# Side-chain replacements in a nanobody directed at an Oscillospiraceae kinase domain

A glutamine in a loop was the most distinctive residue of the site, hydrogen-bonded to a stretch of backbone in the first complementarity-determining region (CDR1) of the starting nanobody. It belonged to the target, a protein kinase domain-containing protein from Oscillospiraceae. All structures and binding outcomes described here were computed, not measured.

Target sequence: MLHYNCCFLPQIMEVAVGQDEVLVLEEYIEGDTLDYLLQGGVLTAEQTRVIVTQVCQALWVLHTMGAVHRDVKPENIILRGQEAVLIDFDAERMYKPKLPADTEVLGTVGFAAPEQFGLSQSDARADIYSVGVLINVMLTGRHPSKQMADGRFGRIVERCTRVNPQKRYKNVQRLMAAL

Starting nanobody: QVQLVESGGGLVQAGDSLRLSCAASGRTSSLATMAWFRQAPGKEREFVAAISLAFGFTYYADSVRGRFTISKDNAKNTVNLRMNSLKSEDTAIYYCAASNYFRRGELPLPEKYQYWGQGTQVTVSS

Structure prediction before any mutation:
């Protein structure tokens, strides 16, 4: 069974593998969602950098294990006092045999990359798109198509949200370096 | 296992400013929230302001919003309360409090804080 030690992800407690299904028991994470906290207003650049770095660190763990989250958004980020924890990833896909092309449409309109809703296969760069939208919402309260963040973060958001995934940051480590 | 020591209280005139500090020591690595409460004679302890130590979110009671500012100094394990435009109604003992948890809905609730300082007196004369 794959193991990771990352305080920005729920711990995997048990995995049950059957012939037709995989059941995964995950740590329950208590805390306020980032969505709830954003209802109180936008965040500063420093707050955004701290939280997004932790989200990117969680995504790096998932991506190096062959998983893509596909639904990064404020509702899936819990602040548990000391850490931002990325939740609701499809842990079961890490333990299944290789699947054919994406057969389920996963993601939330506004945050999900465009390729998640088409016939083509999505990869880790779908999560980079969602992080770009997340940064913009944290700083402005709006989708980048309505109001783009200013300055350096605006350039980061623009690159994250390019329609062509090959023109985005190569991986979340490159994205973190730009933060 | 956490000790909180307030400083900066005193006697000031209405309209003046004052800065309180709270230094945390001991096993501070588990702390998520630091806050200020105050208690005037004959009244219940009331919430003033709170800050998330990891993320810097700040929250204020309506009675002080716009006049008081809470901030943190990570290098010194210190949280400060800058109090501007002080009124006689601000006269109270000010207590520093800390919690291992950060929950927005629990911030005003004294029973959700595990650690408390001994308090520092602020007196605002006219």
């Amino acid at each position: 069974m794959l193991h990771y030690n990352c305080c920005f992800l729920p711990q995997i407690m048990e995995v049950a593998v059957g012939q037709d299904e995989v059941l995964v028991l995950e740590e329950y994470i208590e805390g306020d969602t980032l969505d709830y906290l954003l209802q109180g207003g936008v965040l500063t650049a420093e707050q955004t950098r701290v939280i997004v770095t932790q989200v990117c660190q969680a995504l790096w763990v998932l991506h190096t294990m062959g998983a893509v989250h596909r639904d990064v958004k404020p509702e899936n980020i819990i602040l548990r006092g000391q850490e931002a924890v990325l939740i609701d990833f499809d842990a079961e896909r890490m333990y299944k045999p290789k699947l054919p092309a994406d057969t389920e449409v996963l993601g939330t309109v506004g945050f999900a990359a465009p390729e998640q809703f088409g016939l083509s296969q999505s990869d880790a760069r779908a999560d980079i798109y969602s992080v770009g939208v997340l940064i913009n919402v944290m700083l402005t309260g709006r989708h980048p198509s309505k109001q783009m963040a200013d300055g350096r973060f605006g350039r980061i958001v623009e690159r994250c949200t390019r329609v062509n995934p090959q023109k985005r940051y190569k991986n979340v480590q490159r994205l973190m370096a730009a933060l | 296992q956490v000790q909180l020591v307030e400083s900066g209280g005193g006697l000031v005139q209405a309209g003046d400013s004052l800065r309180l500090s709270c230094a945390a020591s001991g096993r501070t690595s588990s702390l998520a929230t630091m806050a200020w409460f105050r208690q005037a004679p004959g009244k219940e302890r009331e919430f003033v302001a709170a800050i998330s130590l990891a993320f810097g979110f700040t929250y204020y009671a309506d009675s002080v919003r716009g006049r008081f500012t809470i901030s943190k100094d990570n290098a010194k394990n210190t949280v400060n309360l800058r109090m501007n435009s002080l009124k006689s109604e601000d006269t109270a003992i000010y207590y520093c409090a800390a919690s291992n948890y950060f929950r927005r809905g629990e911030l005003p609730l004294p029973e959700k804080y595990q650690y408390w300082g001994q308090g520092t007196q602020v007196t605002v004369s006219s």

Residues were numbered sequentially along each chain, not by an antibody scheme. The glutamine, target Q82, met the backbone of binder S29, S30 and L31. In CDR2, binder F55 and F57 lay against a hydrophobic surface that included target L37, L43, V50, I51 and L79, while CDR3 reached target E30, G31, D32, Y36 and L37. Each design was made from the best one so far, the incumbent, and compared with it.

## S30→H + R103→L

Against the starting design, S30→H + R103→L likely lost on binding by a wide margin. Binder S30 had bonded through its backbone to target Q82, and R103 in CDR3 had formed a salt bridge with target E30 while resting on G31. The variant could not be placed reliably on the target. Leucine cannot pair with a carboxylate, which may have mattered, but the effects of the two replacements were not separated.

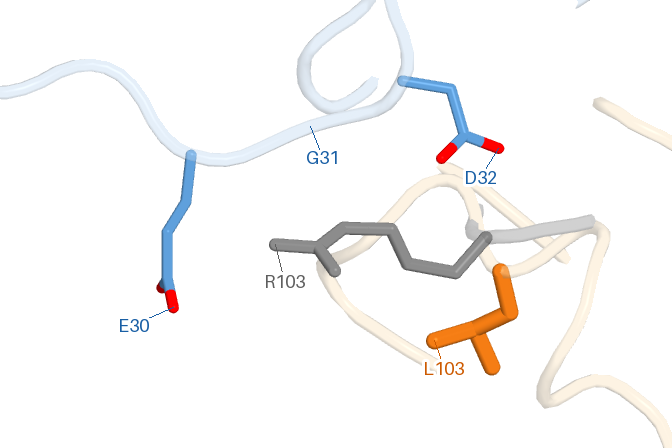
The R103→L replacement, with the old side chain in gray, the new one in orange and target E30, G31 and D32 in blue. In every panel, a dashed line is a polar contact in that particular model; the text goes by what most predictions agree on, which may be fewer bonds.

## S30→D + G105→A

With S30→D + G105→A, the predicted affinity stayed about where it was. Binder D30 kept the backbone hydrogen bond to target Q82, and A105 in CDR3 only grazed target Y36, as the glycine had. Neither the added charge nor the added methyl group appeared to find a partner, and neither was retained.

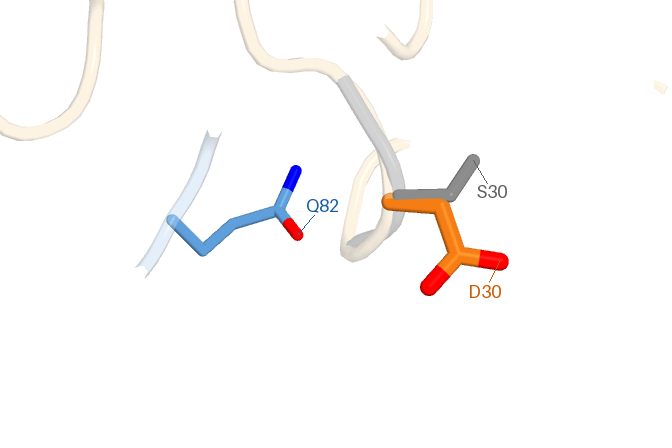
The S30→D replacement beside target Q82.

## S30→G

There was reason to expect that S30→G made binding neither stronger nor weaker. The backbone hydrogen bond to target Q82 gave way to a marginal contact, which suggested that this particular bond and the serine side chain both contributed little. The starting design remained the incumbent.

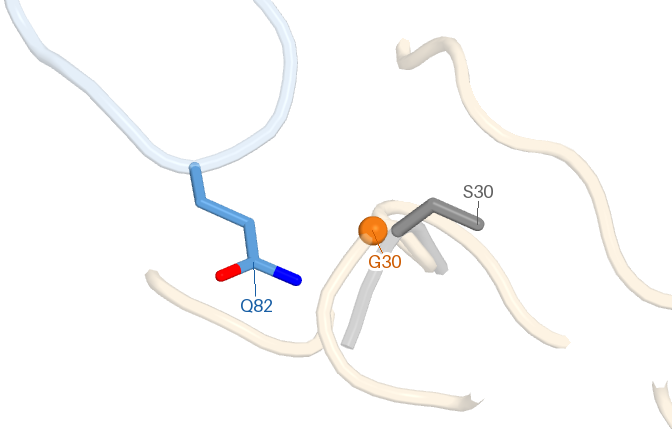
The S30→G replacement beside target Q82.

## Y101→T + R104→K

With Y101→T + R104→K in place, the binder was predicted to outperform the incumbent. Neither tyrosine nor threonine at CDR3 position 101 touched the target consistently. Binder K104, like the arginine, bonded through its backbone to target D32 and lay against Y36 and L37; both side chains have a long aliphatic stem suited to such neighbors. These contacts did not explain the gain, and neither replacement could be credited alone. Both were carried forward in the new incumbent.

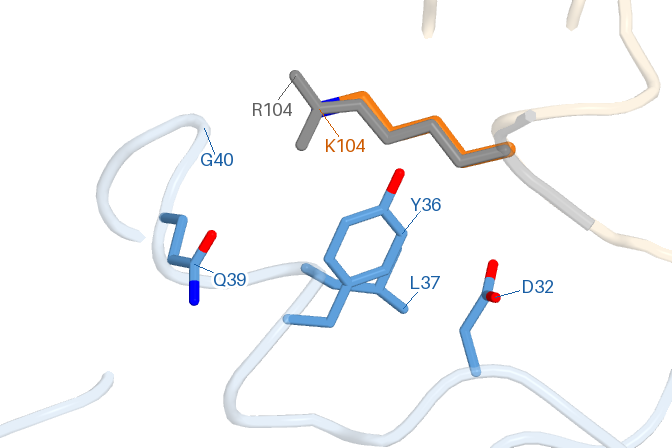
The R104→K replacement among target D32, Y36, L37, Q39 and G40.

## S30→G on the T101 and K104 background

According to the structural model, S30→G left binding essentially unaffected. Glycine again gave up the backbone hydrogen bond and merely brushed target Q82, so the altered CDR3 had apparently made the binder no more dependent on this position. Serine was kept.

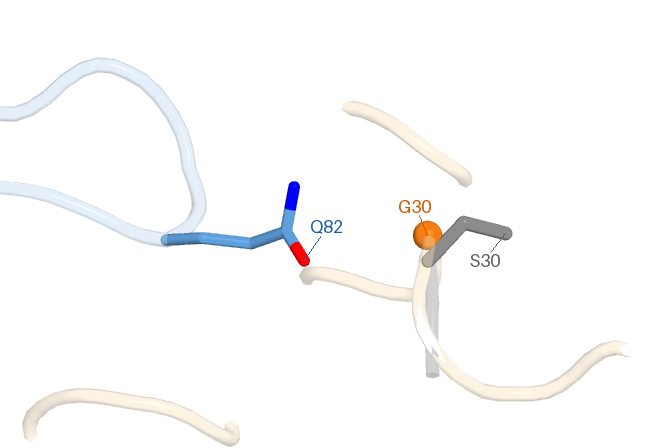
Target Q82 and the S30→G replacement.

## L31→Y + R103→N

Set against the incumbent, L31→Y + R103→N likely lost heavily on binding. Binder Y31 preserved the backbone hydrogen bond to target Q82. In this incumbent, binder R103 rested on target G31 without its earlier salt bridge, whereas the shorter asparagine only skimmed target D32. Both designs lacking R103 had thus fared badly, perhaps for want of its reach as much as its charge, although a cost from the bulky tyrosine could not be excluded.

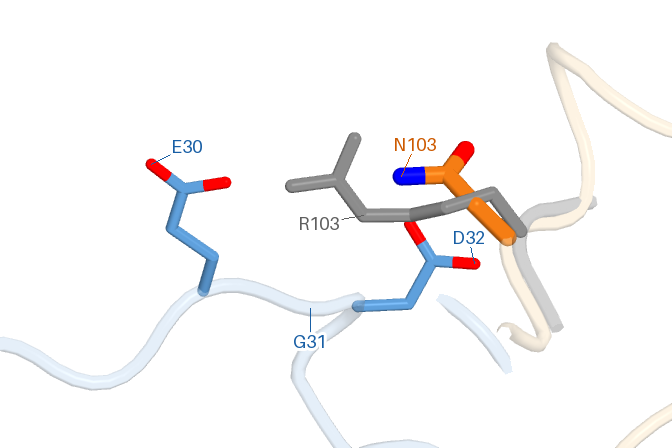
The R103→N replacement near target E30, G31 and D32.

## F102→W + K104→I

With F102→W + K104→I, the computed affinity fell. Binder F102 had lain against target L37, but the larger tryptophan made only glancing contact with D32, L37, L79 and G81. Binder I104 kept the backbone bond to target D32 and the packing against Y36 and L37. A poorly seated indole ring was one plausible cause, and the loss of lysine's charge or flexibility another.

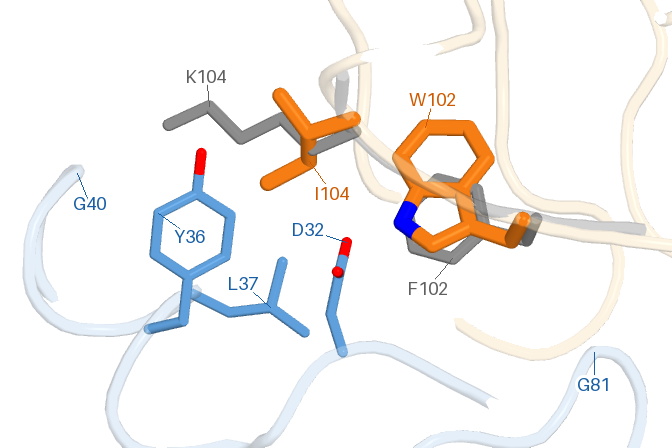
The F102→W and K104→I replacements with target D32, Y36, L37, G40 and G81.

## F55→L + F102→S

F55→L + F102→S was expected to make binding much weaker. Binder F55 had nestled among target V50, I51, L79, Q82, E83 and A84, its backbone bonded to Q47, while binder F102 had covered target L37. No dependable arrangement of the complex emerged for the variant. Removing an aromatic ring from both CDR2 and CDR3 probably sacrificed too much nonpolar surface, though the share of each was unknown.

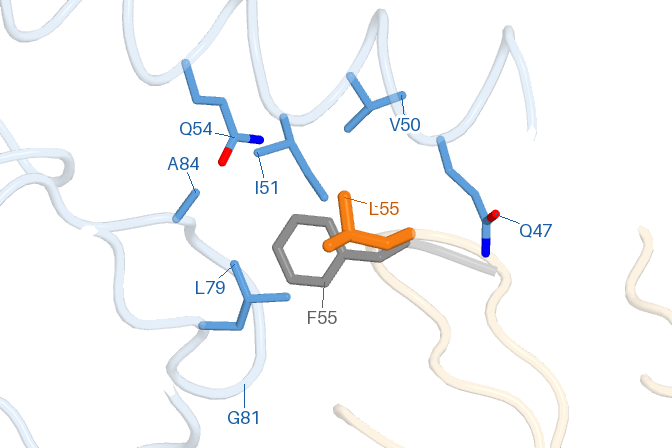
The F55→L replacement, laid onto the earlier design's pose, with target Q47, V50, I51, Q54, L79, G81 and A84.

## F57→Y

With F57→Y in place, the binder was predicted to underperform the incumbent severely. Binder F57 had sat among target L37, L43, I51 and L79, all aliphatic, and adding a single hydroxyl left the binding mode uncertain. The likely interpretation was that this patch had no room for a longer side chain, or could not repay the cost of stripping water from a polar group.

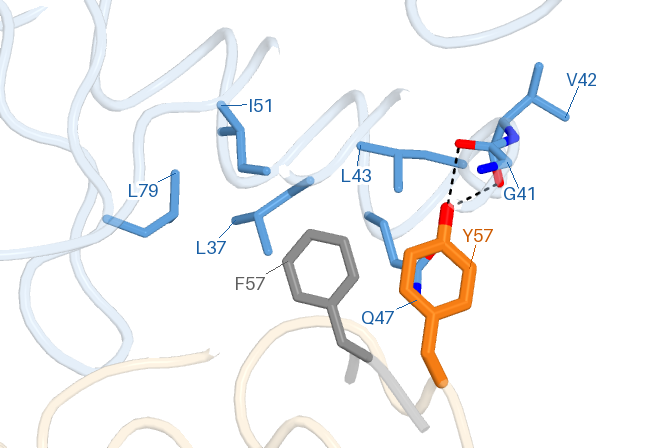
The F57→Y replacement with nearby target residues, including L37, L43, Q47, I51 and L79.

## S30→V + F57→Y

In the structural model, S30→V + F57→Y greatly decreased binding. The variant had no trustworthy placement, so neither the backbone bond from binder position 30 to target Q82 nor the hydrophobic contacts of position 57 could be confirmed. Tyrosine alone had been enough for such a loss, and valine evidently did not rescue it.

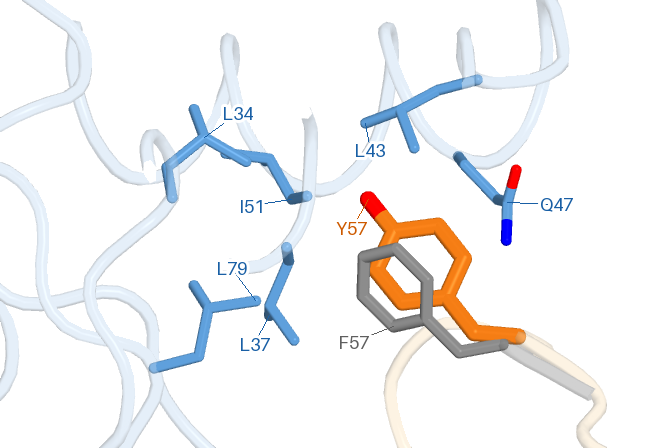
The F57→Y replacement, superimposed on the earlier design's pose, with target L34, L37, L43, Q47, I51 and L79.

## F55→S + F57→S

Against the incumbent, F55→S + F57→S likely lost a great deal of binding. Together the two binder rings had covered the hydrophobic surface around target I51 and L79, and without them no convincing complex was obtained. Small, polar serines would presumably have left that surface uncovered.

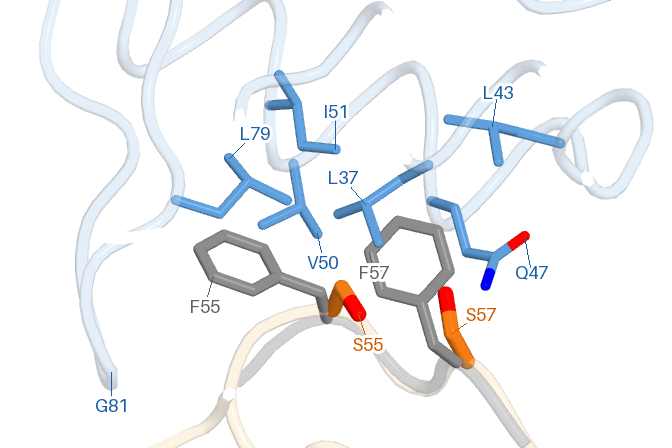
The F55→S and F57→S replacements, laid onto the earlier design's pose, with target L37, L43, Q47, V50, I51, L79 and G81.

## S30→A

With S30→A, the modelled affinity remained roughly unchanged. Alanine preserved the hydrogen bond to target Q82, as might be expected of a bond made by the binder's main chain. The serine hydroxyl again seemed dispensable, but the incumbent stood.

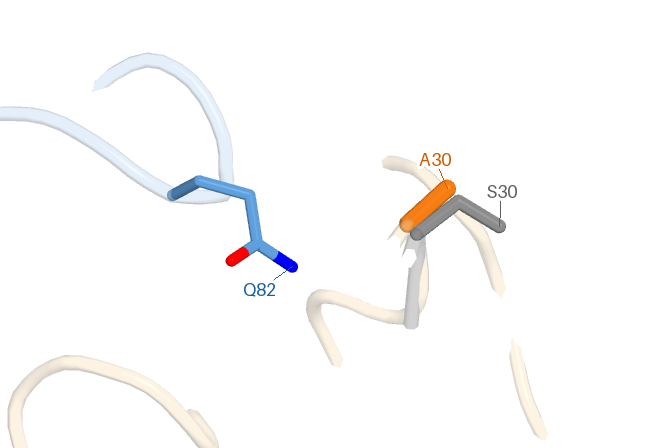
The S30→A replacement next to target Q82.

## S29→G + L31→V

There was reason to expect binding to be about as strong with S29→G + L31→V as without. Binder G29 and V31 both maintained their backbone hydrogen bonds to target Q82, consistent with a segment that could lose side-chain bulk and still present its main chain. The replacements were not carried forward.

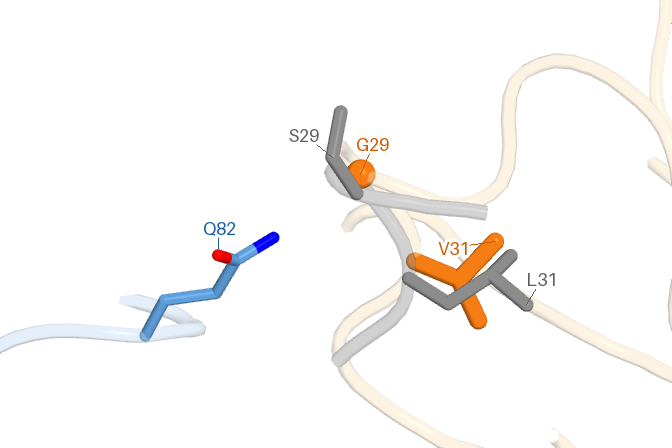
The S29→G and L31→V replacements beside target Q82.

## L31→V + A32→L

With L31→V + A32→L in place, the binder fell far short of the incumbent in predicted binding. Binder L32 still lay on target G81, but V31 no longer held a stable contact, and the bonds from positions 30 and 31 to target Q82 disappeared. Binder F55 also lost target A84, and a new hydrogen bond from binder K104 to the backbone of target Y36 did not compensate. Because V31 had been tolerated alongside G29, the larger residue at position 32 may have pushed CDR1 away, although A32→L was never examined alone.

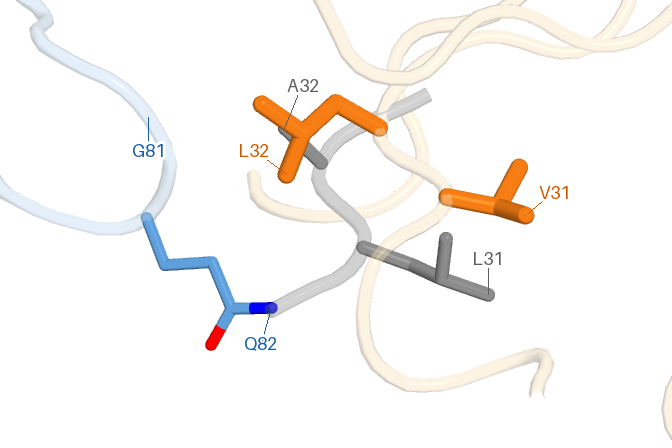
The L31→V and A32→L replacements with target G81 and Q82.

## S30→L + F102→T

According to the model, S30→L + F102→T sharply decreased binding. Binder L30 retained the backbone bond to target Q82, whereas T102 lost the phenylalanine's packing against target L37 and scarcely reached D32, L79 and G81. Given the earlier tolerance of position 30, the missing ring was the more plausible cause, but leucine was bulkier than any residue shown to be tolerated there.

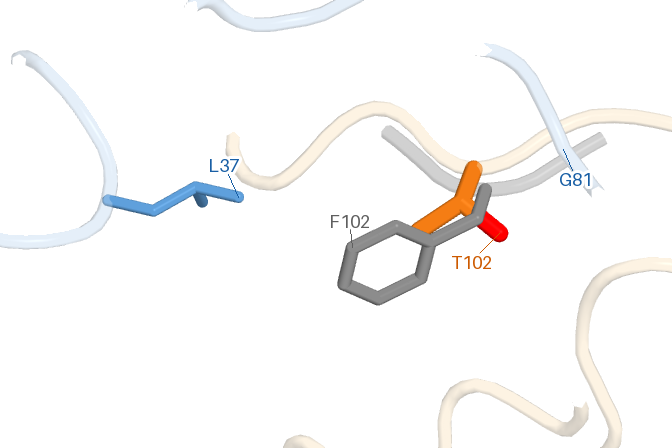
The F102→T replacement near target L37 and G81.

## F57→L

Against the incumbent, F57→L likely won on binding. Where the phenylalanine had touched target L37, L43, I51 and L79, leucine settled against L43 and Q47. Binder F55 meanwhile lost its backbone bond to target Q47 and its contacts with V50 and Q82, so the contacts alone did not account for the gain. A compact, nonpolar side chain may have fitted with less strain, a reading compatible with the losses in designs carrying tyrosine or serine here. The replacement was kept.

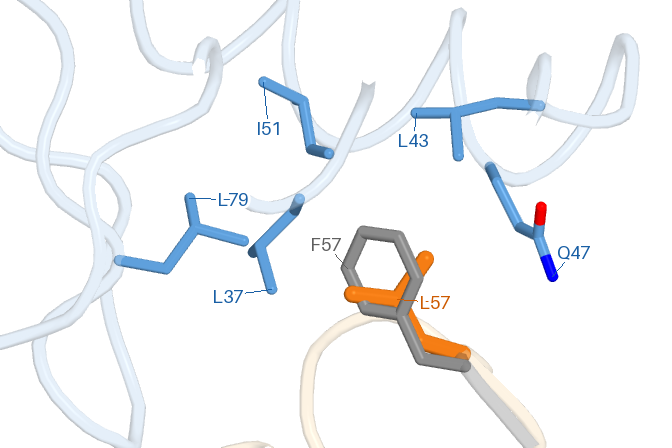
The F57→L replacement among target L37, L43, Q47, I51 and L79.

## Y101→T + R104→K + F57→L

The best design combined these three replacements. It was predicted to bind far better than the starting nanobody, and its interface was modelled with confidence.

Final nanobody: QVQLVESGGGLVQAGDSLRLSCAASGRTSSLATMAWFRQAPGKEREFVAAISLAFGLTYYADSVRGRFTISKDNAKNTVNLRMNSLKSEDTAIYYCAASNTFRKGELPLPEKYQYWGQGTQVTVSS

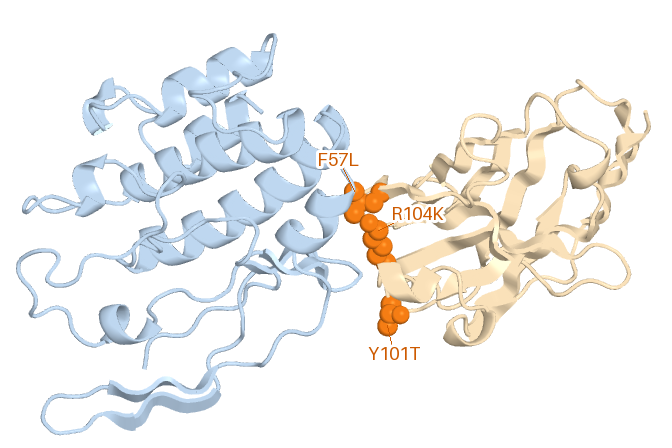
The whole final complex, with the target in pale blue, the binder in pale orange and the side chains that differ from the start as orange spheres.

The predictions favored a binder that met the target's hydrophobic surface with nonpolar CDR2 side chains: phenylalanine at position 55, against target I51, L79, E83 and A84, and leucine at 57, against target L43 and Q47. Between them, binder G56 bonded through its backbone to target Q47. CDR1 held target Q82 through the main chain of positions 29 to 31 and accepted several small side chains there, while the better designs kept alanine at 32 against target G81.

In CDR3, the favored combination was T101 with K104, the lysine bonding through its backbone to target D32 and lying along Y36 and L37. The predictions also supported keeping binder R103 and F102, although both were only ever replaced alongside another residue and F102 was not among the final contacts. The clearest thing to avoid was tyrosine at position 57. On the weaker evidence of paired replacements, the predictions also disfavored serines at 55 and 57, bulk at 32, shorter side chains at 103, and either a larger ring or a small polar residue at 102.